# A nanobody against an Arm DNA-binding domain

The target is an Arm DNA-binding domain-containing protein from Aeromonadaceae, possibly just one domain of it.

Target sequence: MGSIRSREGKLFFDFHYQMIRCREQTLLKDTKLNRCKLEKIMGEIDGAIRLGRFIYRDYFPNSKRCAQFDQCDVATQQLIASQPESPSLISNMCHRRCKNDPLTPE

Starting nanobody (VHH, 126 residues): QVQLQESGGGLVAAGGSLRLSCAASGNTSILSDMGWYRQAPGKERELVASISDDGSTDYADSVKGRFTISRDNAKNTVYLAMASLKPEDTAVYYCAAATIFLDEDEPPGELPYDYWGQGTQVTVSS

Backbone model:
Amino acid sequence: MGSIRSREGKLFFDFHYQMIRCREQTLLKDTKLNRCKLEKIMGEIDGAIRLGRFIYRDYFPNSKRCAQFDQCDVATQQLIASQPESPSLISNMCHRRCKNDPLTPE
Amino acid sequence: QVQLQESGGGLVAAGGSLRLSCAASGNTSILSDMGWYRQAPGKERELVASISDDGSTDYADSVKGRFTISRDNAKNTVYLAMASLKPEDTAVYYCAAATIFLDEDEPPGELPYDYWGQGTQVTVSS
Repeated sequence: MGSIRSREGKLFFDFHYQMIRCREQTLLKDTKLNRCKLEKIMGEIDGAIRLGRFIYRDYFPNSKRCAQFDQCDVATQQLIASQPESPSLISNMCHRRCKNDPLTPE
Repeated sequence: QVQLQESGGGLVAAGGSLRLSCAASGNTSILSDMGWYRQAPGKERELVASISDDGSTDYADSVKGRFTISRDNAKNTVYLAMASLKPEDTAVYYCAAATIFLDEDEPPGELPYDYWGQGTQVTVSS
């Protein structure tokens, strides 16, 4: 489960995805209203990760980390569409699945 | 990814009114400020109106008192009510949206919006 934390008066997302710790800084000052907004988004992210449906670029489109996850996330979407029964296992094997995607001609 | 779709443009007589709509779709939870820009032929794109998450608004001097920006957060839609239209208001009107994140790859002084619509033509005839 991720959290919303503060650094130098501004809020950031702090969570794990694909066994990698991710921290994503926002422009939002640490206020009650802003924390409420980001906590709702963090809940969406936590739920999507748990279900194996999280796409990093959908939530952090300007992040330099997107390249790290893009190929694996596309493969996860394709596998979810064809095999919705085991999304969390598929997400956890993203790196291997991207290299061995069964939809890619071999 | 966020997509913006404008509607409500068209031809209107001087003194008339139009209401533009901009619907945001995709992962809209990360959006913050939204606004309207316009570009007349041979001119630079200029801010018309903007609205923040908290409802604070800003207007270009040329449209103050005639145009009203509003936001329906439940529908992720921003509106521009344009009244007392003049031929000088003739332009392509673009919807724009910013996220809550800093884009570290953008140079300083760039427009603060990350997403842009395709534009809708407004033509005000004499």

The site spans target strand residues F13 and Q25, loop residues T26 to L28, F60 to N62 and K64, and helical residues K37, L38, I41, E44, D58, Y59 and Q77. Numbering runs sequentially along each chain and follows no antibody scheme.

All structures and binding outcomes here are computational estimates, and none has been measured. Each mutant is built on, and compared with, the best design so far, called the incumbent.

## The CDRs and the target's helices

The first mutant carries D53→V in CDR2. The starting design has no reliable placement on the target, so D53 has no known partner. Relative to the incumbent, the mutant is predicted to bind worse. It too lacks a reliable placement, so contacts cannot explain the loss.

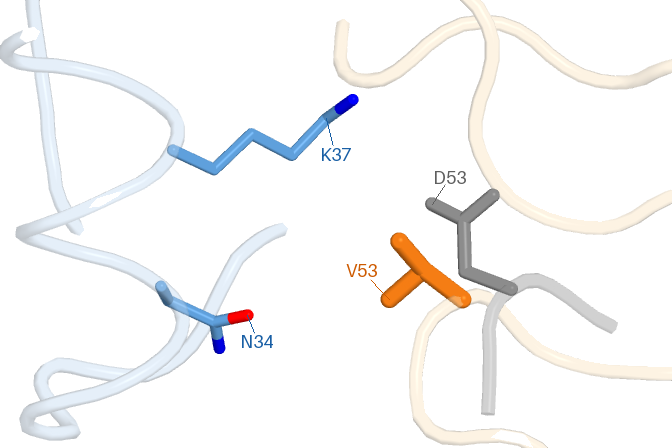
Binder edit D53→V near target N34 and K37, with the old side chain gray, the new one orange and target residues blue, as in all close-ups. The close-ups each come from a single predicted structure, whose polar contacts are dashed; the text goes by what most predictions agree on, which may be fewer bonds.

Next comes D53→T, at the same unplaced aspartate. With this edit, binding is expected to weaken. No dependable complex emerges. Threonine and valine both remove a negative charge and add branching near the backbone, and either could be the cost.

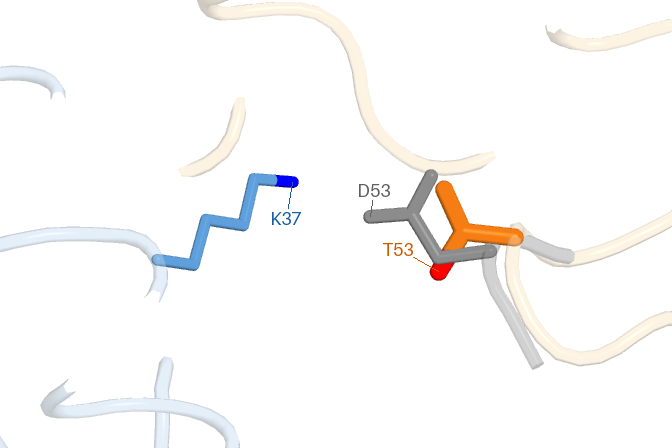
Binder edit D53→T near target K37.

In CDR1, S29→R replaces a small serine, also without known partners, with a long cation. The modelled complex is looser than the incumbent's. Its geometry stays uncertain, leaving no structural explanation.

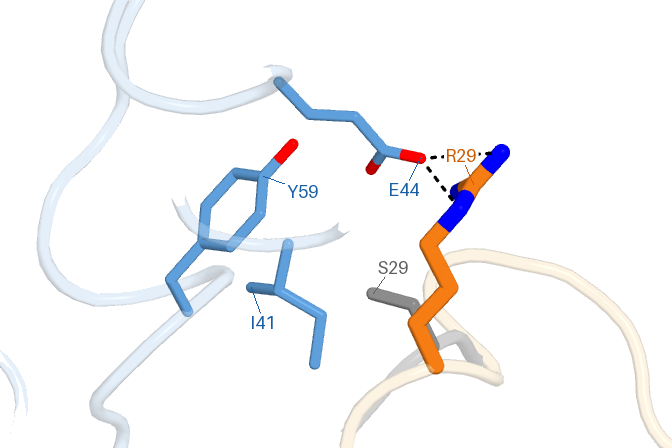
Binder edit S29→R near target I41, E44 and Y59.

The next mutant combines N27→V in CDR1 with E104→D and Y115→F in CDR3, none of which has an established contact. It is predicted to bind better and becomes the incumbent. A credible complex appears: V27 rests against target D58 and Y59, F115 lies on target P61, and D104 grazes target N62. Less polar side chains plausibly suit the tyrosine and proline rings, but no single edit can take the credit.

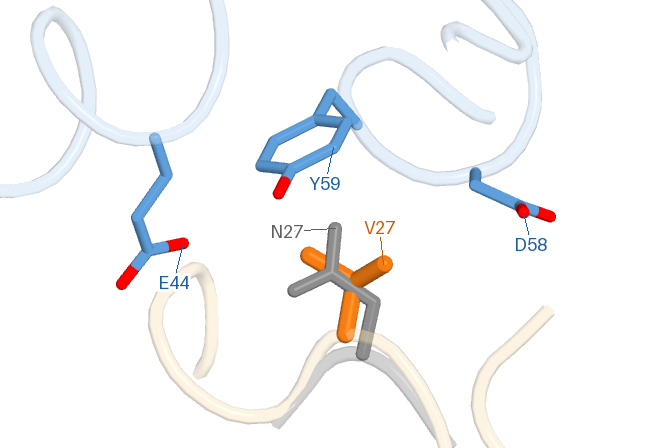
Binder edit N27→V near target E44, D58 and Y59.

S29→N alters a serine that now sits against target I41 and hydrogen-bonds to target E44. Binding is expected to weaken greatly, and the model no longer places the binder reliably. Arginine and asparagine are both larger than serine, so this spot may have room only for a small hydrogen-bond donor.

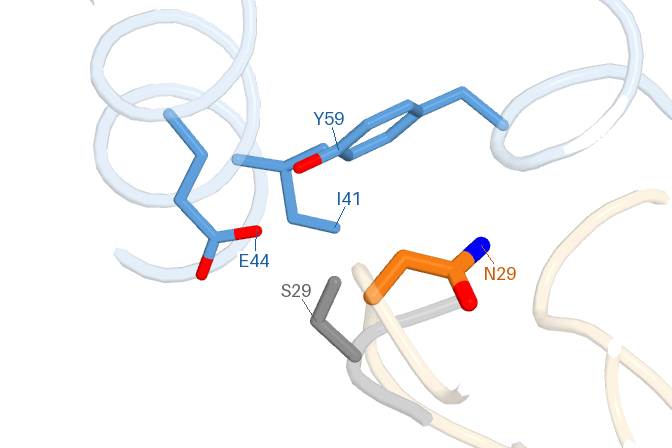
Binder edit S29→N, laid onto the earlier design's pose, near target I41, E44 and Y59.

## CDR3 and the target loop around N62

G109→R adds a side chain where glycine makes no lasting contact. The modelled complex is tighter, and the edit is kept. R109 hydrogen-bonds to target N62, so its reach probably helps. It may also offset some of the negative charge in this acidic CDR3.

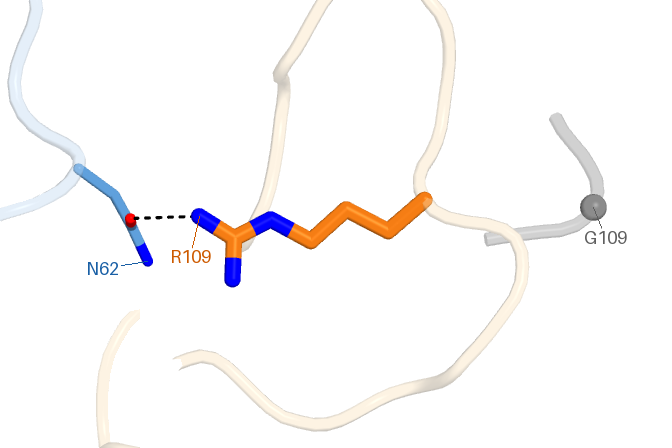
Binder edit G109→R near target N62, with the old binder laid onto the new pose.

Now consider D104→P with D114→N. D104 brushes target N62 and K64, while D114 hydrogen-bonds to N62. Predicted binding is about the same, so the incumbent stays. P104 makes no steady contact and N114 only grazes N62, but binder D105 gains a salt bridge to target K64, which may compensate.

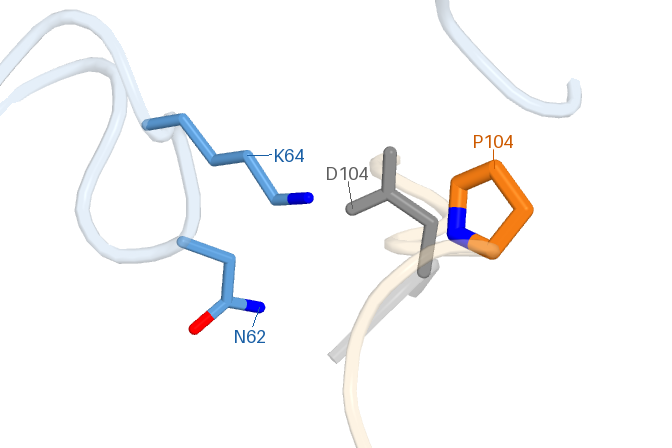
Binder edit D104→P near target N62 and K64.

T99→A with D104→T changes residues at the fringe of the interface: T99 lightly touches target P61 and N62, and D104 lightly touches N62 and K64. Binding is expected to be far weaker, and no trustworthy pose remains. Such light contacts hardly explain it. Altered CDR3 shape is a possibility, though the edits cannot be separated.

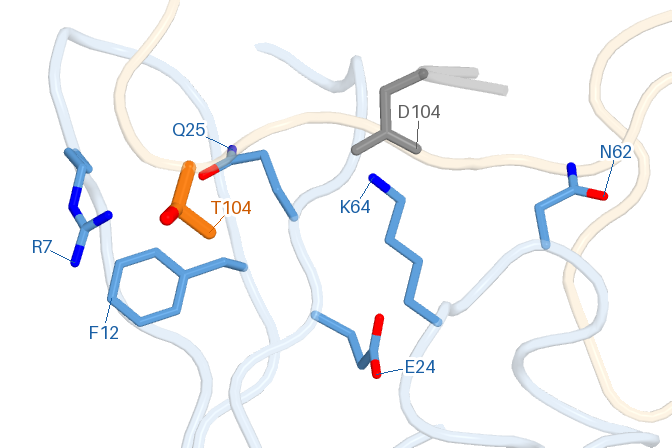
Binder edit D104→T, laid onto the earlier design's pose, near target residues including N62 and K64.

L102→Y with F115→V changes a leucine lying on target L27 and a phenylalanine lying on target P61. The modelled complex is much looser, with no reliable geometry. Tyrosine may crowd the leucine's place, valine may fall short of the proline, or both.

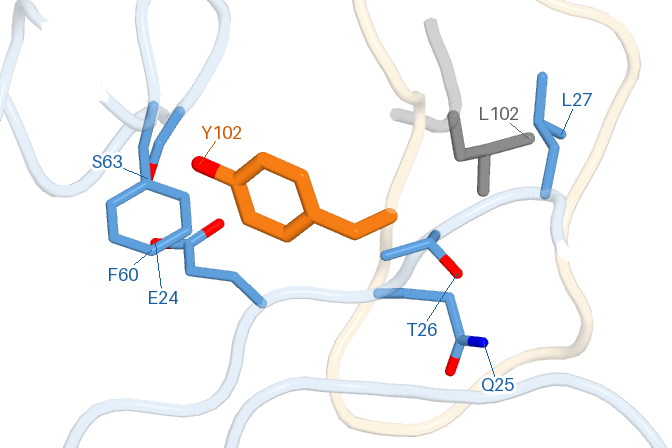
Binder edit L102→Y, laid onto the earlier design's pose, near target residues including T26, L27 and F60.

D114→T replaces the aspartate that hydrogen-bonds to target N62. This mutant is predicted to bind better and takes over as incumbent. T114 keeps the hydrogen bond and adds packing against target P61. Threonine offers both a hydroxyl and a methyl group, which plausibly suits an amide beside a nonpolar ring.

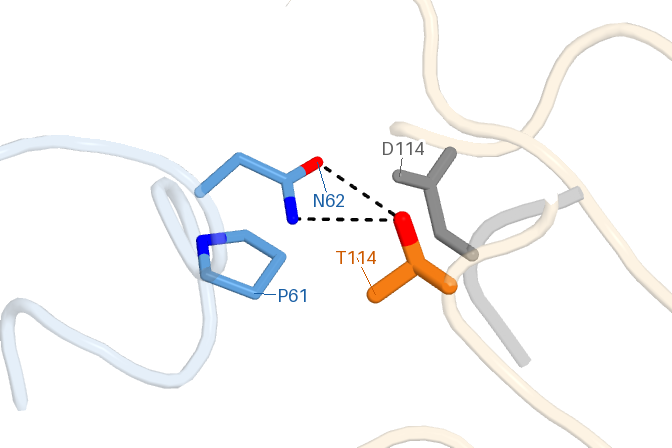
Binder edit D114→T near target P61 and N62.

The following mutant pairs T114→D with D58→N in the binder's CDR2. T114 engages target P61 and N62, whereas binder D58 has no steady partner. Binding is expected to weaken. D114 holds the bond to N62 but loses P61, and N58 stays out of contact. Undoing the previous gain is the simplest explanation, although N58 may contribute.

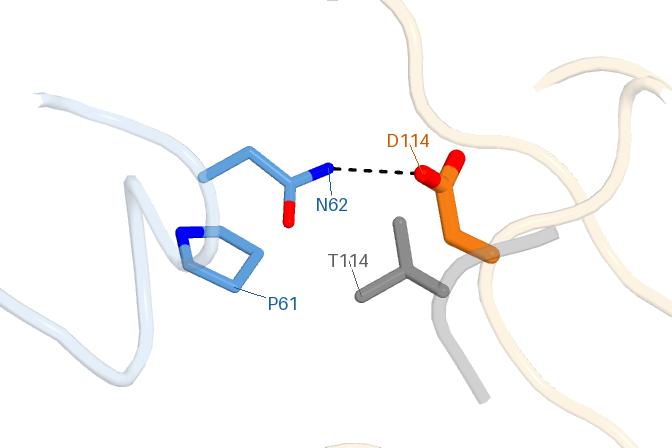
Binder edit T114→D near target P61 and N62.

## CDR3 and CDR1 across the nonpolar patch

F101→N comes with D103→E. F101 nestles among target F13, T26, Y59 and F60, while D103 only skims target N62. The modelled complex is much looser, and the binder's placement becomes uncertain. Losing a large ring from an aromatic cluster is the likelier cause, but E103 is not tested alone.

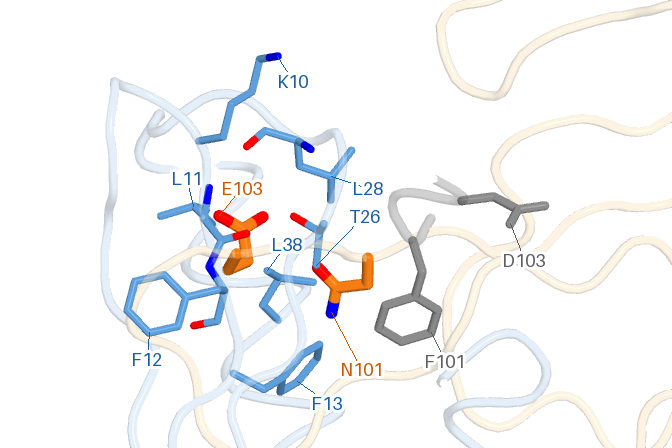
Binder edits F101→N and D103→E, laid onto the earlier design's pose, near target residues including F13, T26 and L28.

D105→T changes an aspartate with no lasting target contact in the incumbent. The mutant is predicted to bind better, and the edit is carried forward. T105 makes no lasting contact either, so any benefit is presumably indirect, perhaps through loop shape or charge.

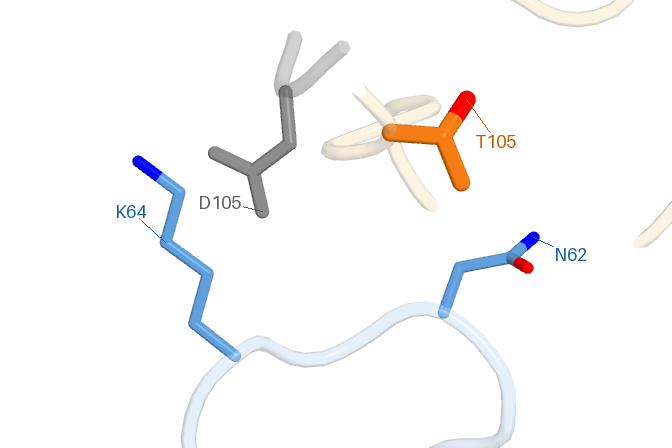
Binder edit D105→T near target N62 and K64.

L31→F in CDR1 is paired with T114→Y. L31 grazes target K37, and T114 contacts target P61 and N62. Binding is expected to improve, and both edits enter the incumbent.

F31 forms a backbone hydrogen bond with target K37, as does S29. Binder I30 gains packing on target I41, and I100 on target F13. Meanwhile Y114 has no steady contact, D104 leaves target K64, and R109 loses its bond to target N62. The binder seems to trade peripheral contacts for closer seating on the helix and strand, though which edit drives this is unknown.

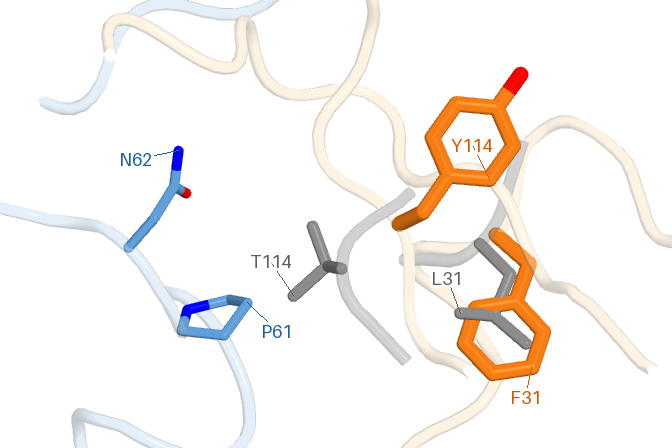
Binder edits T114→Y and L31→F, with target P61 and N62 drawn.

Next are I30→F, P112→L and Y113→Q together. I30 lies against target I41, Y59 and P61, P112 skims target L27, and Y113 covers target P61 and N62. The modelled complex is much looser. The binder adopts a different pose, with L112 against target F13, T26 and L28, and neither F30 nor Q113 in steady contact. The new packing apparently cannot replace what is lost.

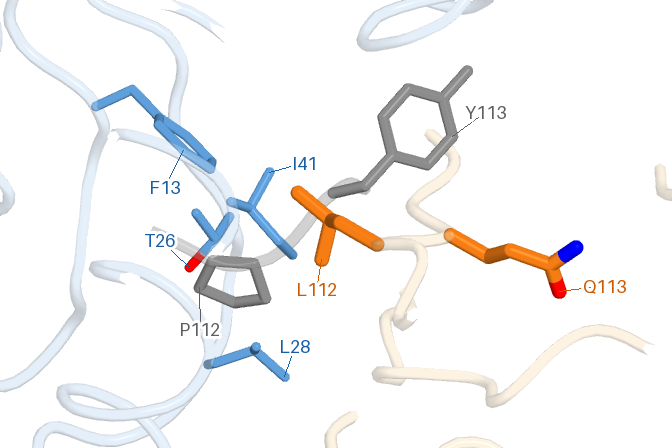
Binder edits P112→L and Y113→Q near target F13, T26, L28 and I41, with the old binder laid onto the new pose.

Y113→S alone removes the ring covering target P61 and N62. The mutant is predicted to bind far worse. S113 hydrogen-bonds to N62, but the pose shifts: binder S29 loses its backbone bond to target K37, I30 leaves target I41, and F101 leaves target P61. The ring appears to brace the wider interface, which would also fit the result with Q113.

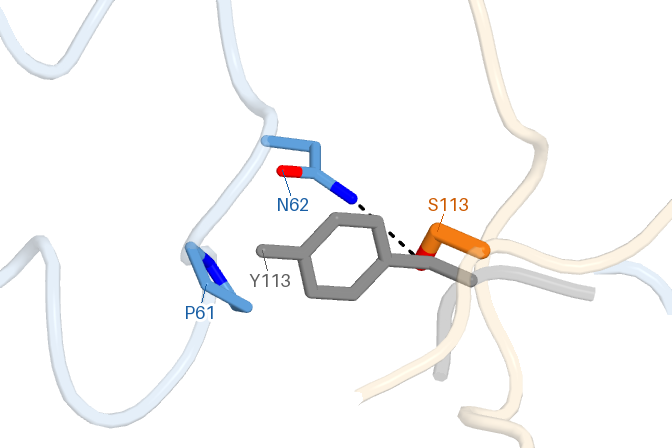
Binder edit Y113→S near target P61 and N62.

L102→V shortens a residue that rests on target L27 and makes a backbone hydrogen bond with target N62. Binding is expected to stay about the same, and the incumbent is retained. V102 preserves both interactions, and binder P112 now packs against L27. A smaller aliphatic side chain seems sufficient here.

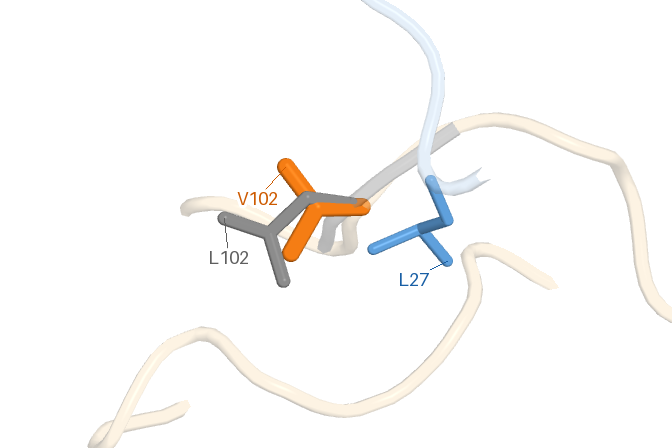
Binder edit L102→V near target L27.

F101→Y adds a hydroxyl to the ring enclosed by target F13, T26, F60 and P61. The modelled complex is much looser and has no dependable pose. The pocket probably lacks room or a partner for the hydroxyl. Together with the N101 mutant, this suggests a preference for a wholly nonpolar ring.

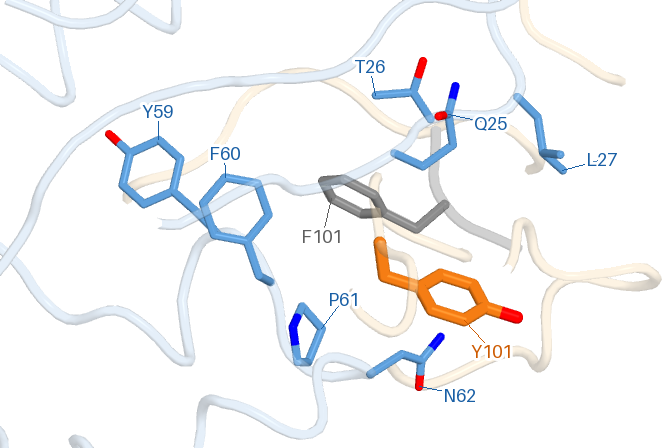
Binder edit F101→Y near target residues including T26, Y59, F60 and P61.

## What this target wants from a binder

The best design overall carries N27→V, L31→F, E104→D, D105→T, G109→R, D114→Y and Y115→F. It is predicted to bind far better than the start, with a confidently modelled interface.

Final sequence: QVQLQESGGGLVAAGGSLRLSCAASGVTSIFSDMGWYRQAPGKERELVASISDDGSTDYADSVKGRFTISRDNAKNTVYLAMASLKPEDTAVYYCAAATIFLDDTEPPRELPYYFWGQGTQVTVSS

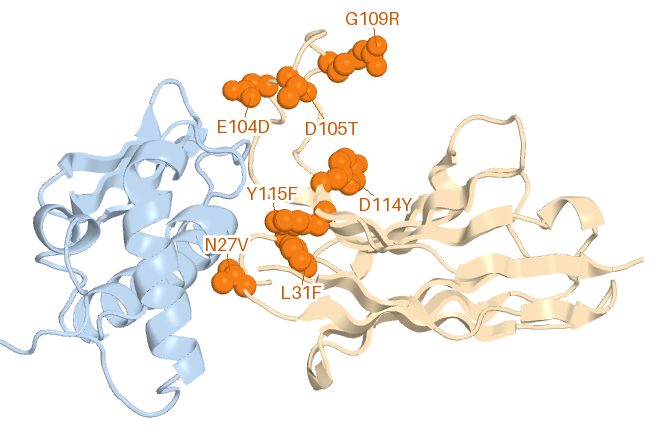
The whole final complex, with the target pale blue, the binder pale orange and side chains that differ from the start as orange spheres.

The predictions favor a nonpolar CDR3 core. Binder F101 fills the pocket of target F13, T26, F60 and P61. Beside it, I100 packs against target F13, T26 and L28 and pairs backbone to backbone with target L27. Position 102 accepts leucine or valine against L27. Aromatic rings at binder 113 and 115 cover target P61, with the clearest evidence for Y113.

On the helical side, they favor a small serine at binder 29 to bond with target E44, flanked by aliphatic V27 and I30 against target Y59. Binder S29 and F31 make backbone bonds with target K37. Binder D53 forms a salt bridge to that lysine in the final model, which may explain why neutral replacements fare worse.

Binder positions 105, 109 and 114 offer more room for change, and individual side-chain bonds to target N62 appear negotiable. The predictions argue against enlarging S29, removing the charge of D53, adding polarity to F101, or giving up the ring of Y113.